# Shaping a minibinder for a Trm112 family protein

Target, a Trm112 family protein from a Planctomycetales bacterium: MDDQWLATLRCPVSGQNLRRMTGDEHRALNEQIVAGTVFTRVGTRVQQPIDDGLCTLDGNWLYPIVAAIPQLVAAEAIELTARQSASPPVPDNSMKEVRER

Starting binder, 89 residues: SSLKEVKRVSDRLTKLVKIAISDLGKVSKKEMLDIIKESIEVANISKKQRRIFKNLYEKAKNGKDSLLQLMIILMMLMQMVIKEMEANQ

Here is the predicted structure of the unmutated complex.
């Protein structure tokens, strides 16, 4: 999937732009799928780990990629709102010029 | 599919997508369905991928938010058809 064309795709639920999920997000999601705690927008439990996916920029919805085709179907959107566990680094301006001795 | 067919479908797809992005209400569902079906046939994709696109098309054709879902299918197919054109330059 080309970055240029990814930029033109939209979430069928929210209309938001989409991005590839990160490796950390992928791992966390699949752990939750195995635990049986991941559901689609219409309440169907996700039964199988996914190989790849696209998520909304706000991180609320995810769509599996199957055979290089994003499954952009509103009813089958995977809900992530309760499972944002793969957090980014802390942006607290903690950068320091302290060189280690 | 011939290079001429791919170019013809790509041009129609690109034109329709530009209109749909500008104002989705200016594009008819029938017109979107027609170009989607044609695009699925000309795209250089595997039989599995073709089946997946046909399934996506059917779900969107019968869904309540069909124009948005059809536009999304158009966008993905535009990627596949344009990729084929680039490979044949």
């Amino acid at each position: 999937m080309d970055d240029q064309w990814l930029a033109t795709l939209r979430c069928p639920v929210s209309g938001q732009n989409l991005r590839r999920m990160t490796g950390d997000e992928h791992r966390a999601l699949n752990e939750q799928i195995v635990a049986g705690t991941v559901f689609t927008r219409v309440g169907t439990r996700v039964q199988q780990p996914i190989d790849d996916g696209l998520c909304t920029l706000d991180g609320n919805w995810l769509y599996p990629i199957v055979a290089a085709i994003p499954q952009l179907v509103a009813a089958e959107a995977i809900e992530l709102t309760a499972r944002q566990s793969a957090s980014p680094p802390v942006p607290d301006n903690s950068m320091k010029e302290v060189r280690e001795r | 599919s011939s290079l001429k067919e791919v170019k013809r479908v790509s041009d129609r797809l690109t034109k329709l997508v530009k209109i749909a992005i500008s104002d989705l209400g200016k594009v008819s569902k029938k017109e979107m369905l027609d170009i989607i079906k044609e695009s699925i046939e000309v795209a250089n994709i595997s039989k599995k991928q073709r089946r997946i696109f046909k399934n996506l098309y059917e779900k969107a054709k019968n869904g309540k938010d069909s124009l948005l879902q059809l536009m999304i299918i158009l966008m993905m197919l535009m990627q596949m058809v344009i990729k084929e054109m680039e490979a044949n330059q």

The site combines the target's helix around W5 and T8 with loops holding L9, P12 and residues 66–73. Binder helix 3 initially lies against target V66, A67, I69 and V73, with a salt bridge to target E76. Helix 4 meets target W5, T8, L9, P12 and L72.

All structures and binding effects here come from computation, not experiment. Each variant changes the binder and is compared with the incumbent, the best design so far.

## 1. What do I72->W and M75->F do together?

Prediction: The variant ranks lower. On helix 4, I72 touches target P12 and L72, whereas tryptophan meets L9, P70 and L72. At 75, phenylalanine keeps methionine's contact with target T8 and adds W5. Two large rings may crowd this face, but their effects cannot be separated.

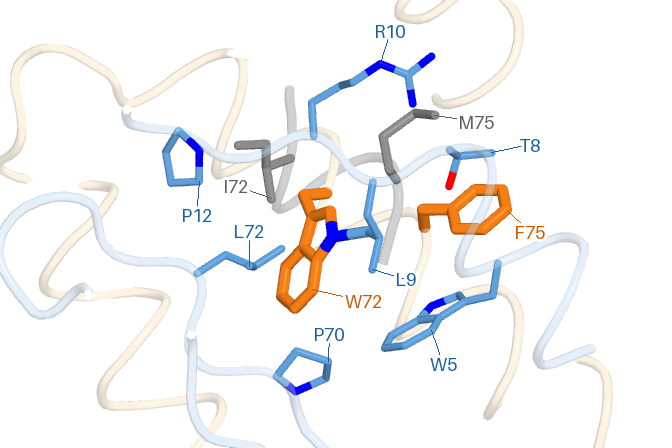
I72->W and M75->F near target W5, T8, L9, P70 and L72, with old side chains gray, new ones orange and target residues blue. Each close-up shows one of several predicted models, with close polar atoms joined by dashes; the discussion ignores those that don't recur across predictions.

## 2. How does Q49->N fare alongside Q79->M?

Prediction: This pair ranks far lower, with no reliable bound pose. Q49 on helix 3 hydrogen-bonds to the backbone of target A67 and touches I69, while Q79 on helix 4 rests against target W5. The shorter asparagine may fall short of that backbone, though either change could be responsible.

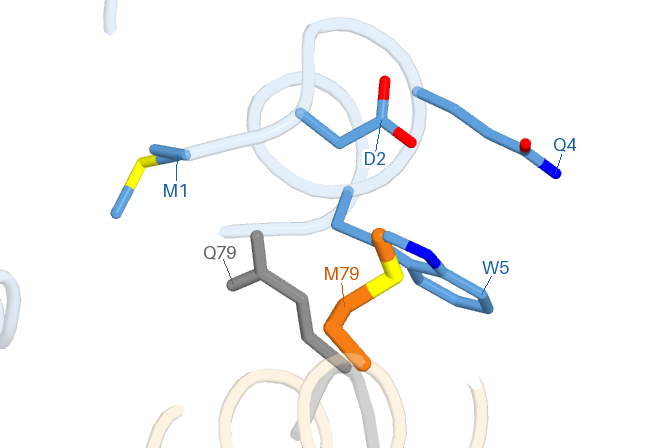
Q79->M, overlaid on the earlier pose, near target M1, D2, Q4 and W5.

## 3. What follows from F53->I?

Prediction: A large reduction in affinity is expected. Both side chains reach from helix 3 to target I69, so the contacts explain little. Isoleucine branches next to the backbone, which may suit this helical position poorly.

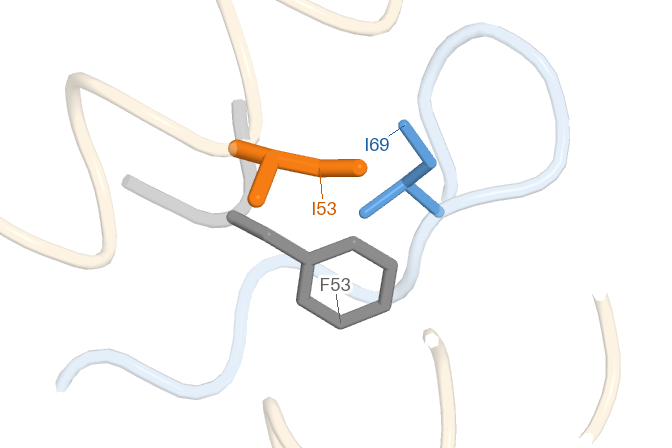
F53->I beside target I69.

## 4. What is the effect of Q69->R?

Prediction: The variant ranks much lower. Q69 on helix 4 hydrogen-bonds to the backbone of target A74, but arginine finds no lasting partner. Binder L68 and M76 also lose target P12 and L9, respectively, although M75 gains a backbone hydrogen bond to W5. A long, charged side chain seems ill suited here.

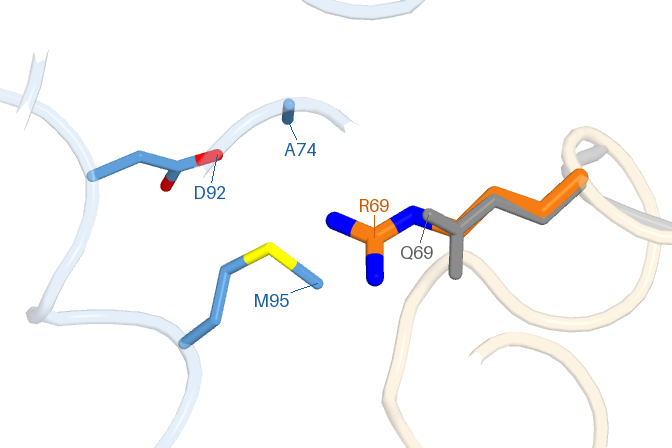
Q69->R near target A74, D92 and M95, with the old binder overlaid on the new pose.

## 5. What happens with L56->V?

Prediction: It ranks far below the incumbent. L56 on helix 3 only grazes target I69, P70, Q71 and V73, yet valine leaves the binder without a convincing pose. Leucine's shape may help seat the helix against this loop.

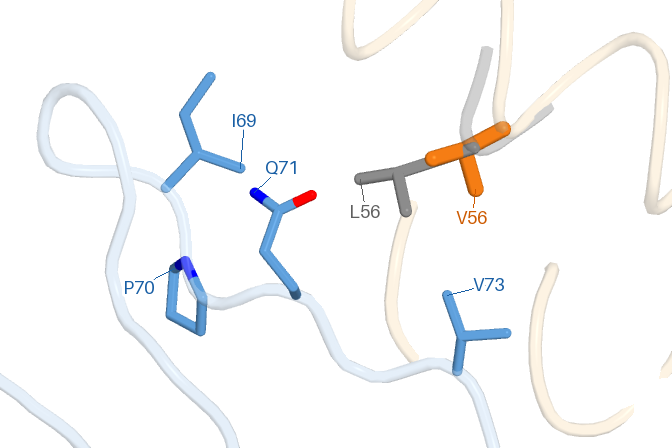
L56->V, overlaid on the earlier pose, near target I69, P70, Q71 and V73.

## 6. How do I52->L and L56->K perform together?

Prediction: They are expected to reduce affinity sharply, and no dependable pose emerges. I52 on helix 3 normally nestles against target V66 and I69. Leucine alters that shape, while lysine brings charge to a mostly nonpolar patch. Neither change can be blamed individually.

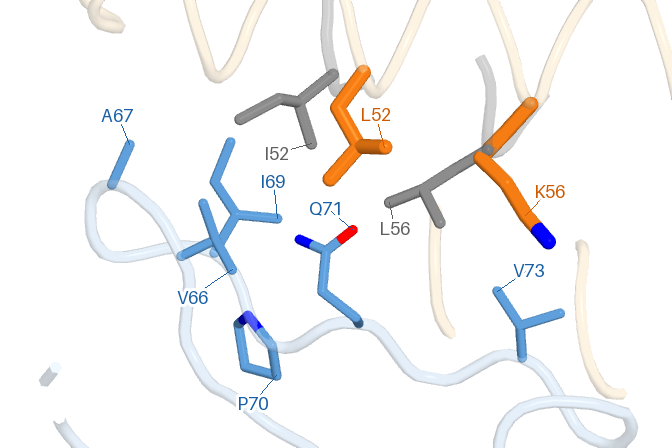
I52->L and L56->K, overlaid on the earlier pose, near target V66, A67, I69, P70, Q71 and V73.

## 7. Where does L56->A rank?

Prediction: It ranks lower. Of leucine's light contacts, alanine retains only target I69, and the binder shifts. Binder Q69 gains hydrogen bonds to the backbone of target P70 and L72, but K48 and Q49 lose their hold on target A67. This suggests that residue 56 helps position helix 3.

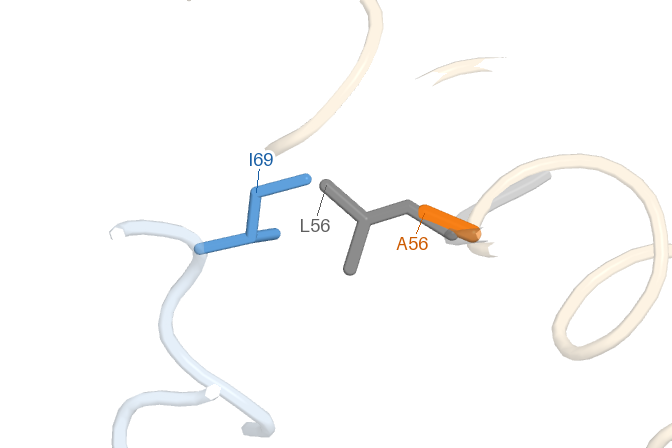
L56->A beside target I69, with the old binder overlaid on the new pose.

## 8. What does M75->V do?

Prediction: This change is expected to enhance affinity, and the variant becomes the incumbent. Methionine on helix 4 presses on target T8, whereas valine just brushes W5, T8 and L9. A compact side chain may let the two helices settle together more comfortably. Binder M76 also moves from target L9 to I69, but it does so in lower-ranked variants 1 and 3 too.

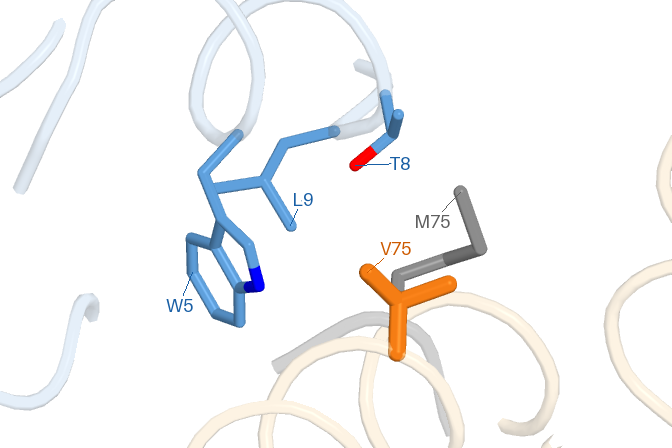
M75->V near target W5, T8 and L9.

## 9. How does D65->E compare?

Prediction: The variant ranks higher and takes over as incumbent. Neither residue makes sustained contact with the target, so contacts do not explain the gain. Glutamate keeps the charge and generally favors helices more than aspartate, so it might steady helix 4.

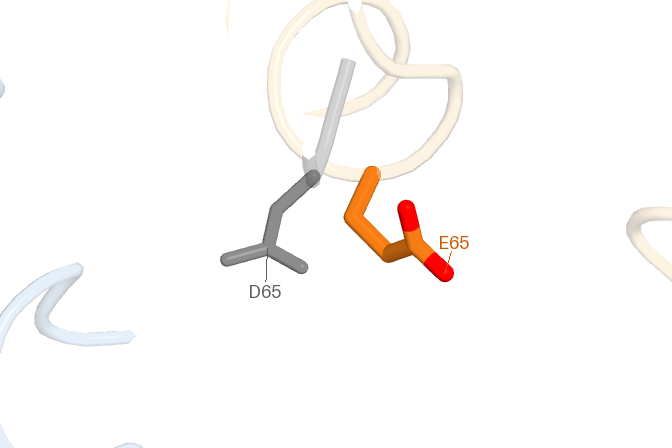
D65->E, with the old binder overlaid on the new pose and no target residue close enough to draw.

## 10. What comes of L56->M?

Prediction: Affinity is expected to fall substantially. Methionine makes firmer contact with target Q71 and V73 than leucine does. Binder Q69 and M76 gain contacts with target L72, but M76 loses W5, which it touches in the current incumbent. Alongside valine and alanine, this suggests that leucine's particular shape matters more than closer contact.

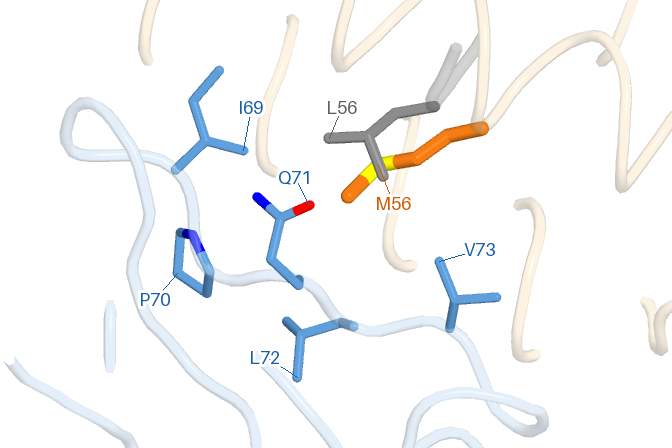
L56->M near target I69, P70, Q71, L72 and V73.

## 11. What results from V17->A?

Prediction: This variant ranks far lower. In the incumbent, V17 on helix 1 lies against target W5, and alanine loses that contact. Removing two methyl groups probably takes away nonpolar cover from the tryptophan ring.

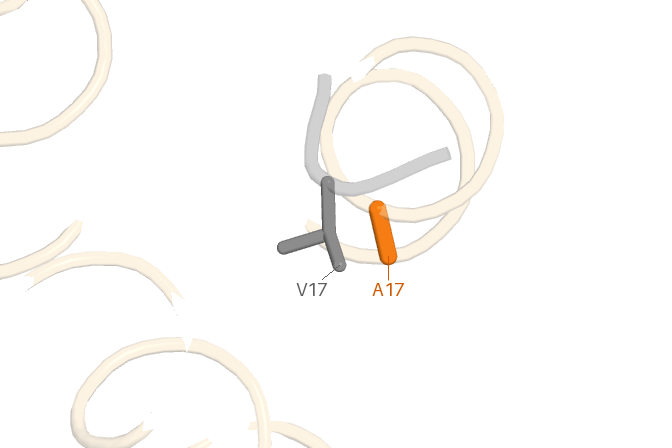
V17->A, with the old binder overlaid on the new pose and no target residue close enough to draw.

## 12. What effect does K18->E have?

Prediction: It ranks about level with the incumbent, which stays. K18 on helix 1 leans on target W5, while glutamate only skims it. Neither that contact nor the positive charge appears essential.

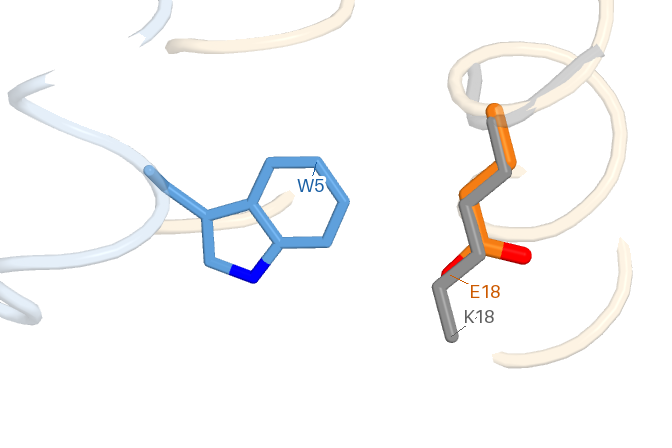
K18->E beside target W5.

## 13. How do F53->L and Q69->N combine?

Prediction: Together they are expected to enhance affinity, and both carry forward. Leucine preserves phenylalanine's contact with target I69, without isoleucine's branch next to the backbone. By now, binder Q69 touches target L9 and hydrogen-bonds to the backbone of R10. Asparagine keeps both interactions and adds target L72. The shorter amide may fit more snugly, but credit belongs to the pair.

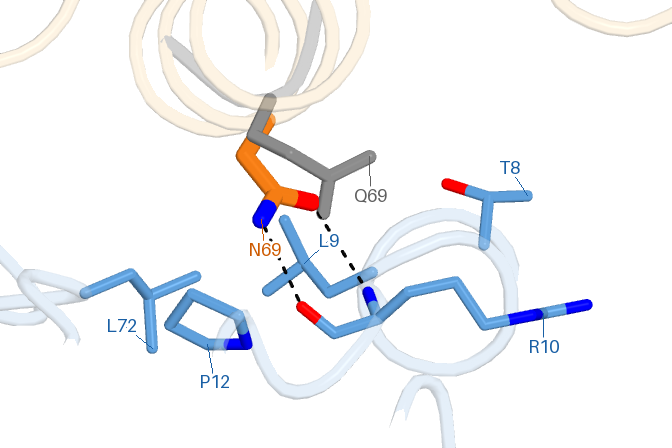
Q69->N near target T8, L9, R10, P12 and L72.

## 14. How does V75->T fare?

Prediction: Affinity is expected to stay much the same, so valine remains. Both residues sit against target W5, and in the variant binder Q79 gains a hydrogen bond to it. Threonine resembles valine in shape, suggesting that size matters more than polarity here.

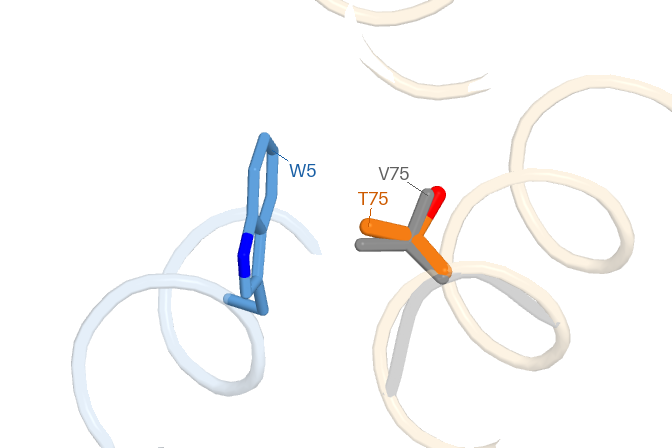
V75->T beside target W5.

## 15. What does M76->T bring?

Prediction: It ranks much lower. Both side chains on helix 4 touch target M1 and W5, so the contact partners do not explain the drop. The shorter, more polar threonine may fill this nonpolar space less well.

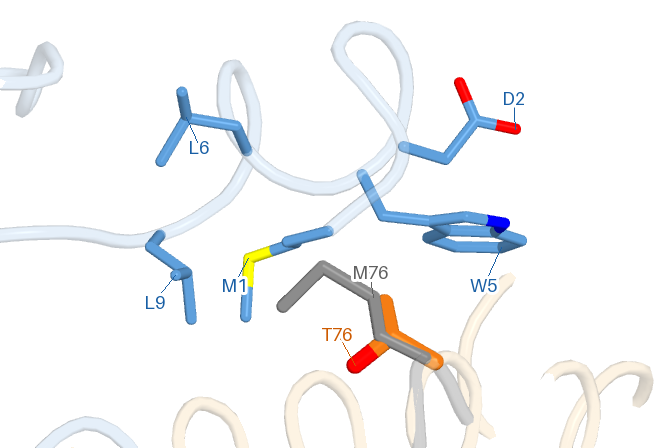
M76->T near target M1, D2, W5, L6 and L9.

## 16. What happens with G63->S?

Prediction: The ranking is essentially unchanged, and glycine stays. Neither residue in this binder loop holds a contact with the target, and the loop apparently tolerates a small side chain.

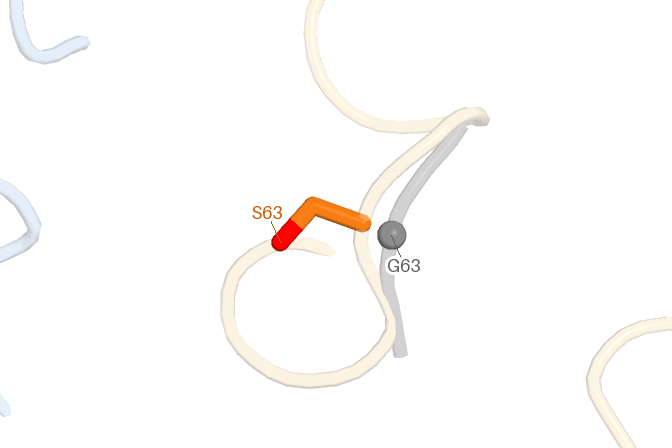
G63->S, with no target residue close enough to draw.

## The resulting design

Variant 13 is the best overall, carrying F53->L, D65->E, Q69->N and M75->V. It ranks far higher than the starting binder, and its interface is predicted with confidence.

Final sequence: SSLKEVKRVSDRLTKLVKIAISDLGKVSKKEMLDIIKESIEVANISKKQRRILKNLYEKAKNGKESLLNLMIILVMLMQMVIKEMEANQ

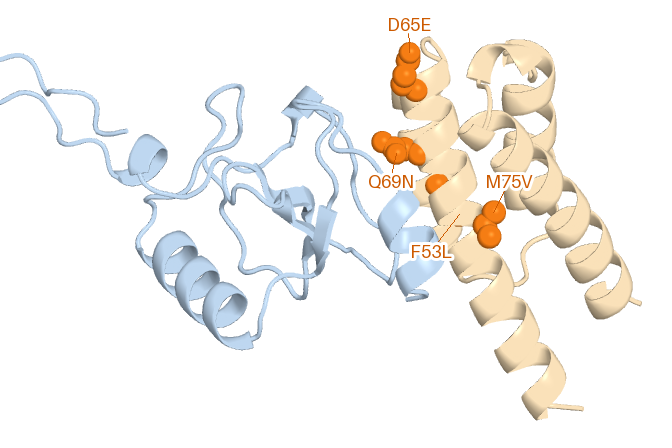
The final complex, with the target pale blue, the binder pale orange and side chains that differ from the start as orange spheres.

## What this target wants

The predictions favor nonpolar cover around target W5, especially from binder V17 and M76, with compact valine or threonine at 75. Binder T14, K18 and I72 also meet that ring. Nearby, binder I21 touches target T8, and I73 meets target P70 and L72.

Along the target's 66–73 loop, the favored arrangement has nonpolar binder I52 and L53 against I69, with leucine at 56 despite its light contacts. Binder amides Q49 and N69 hydrogen-bond to the backbone of target A67 and R10, respectively, and binder K59 pairs with target E76. Several of these residues are never tested alone, so their individual importance is uncertain. Away from direct contact, glutamate is favored over aspartate at binder position 65.

The predictions argue against alanine at binder position 17, isoleucine at 53, every tested replacement at 56, arginine at 69, threonine at 76, and paired aromatic rings at 72 and 75. They also disfavor combining Q49->N with Q79->M. Overall, they appear to favor side chains of fitting size and shape over added bulk.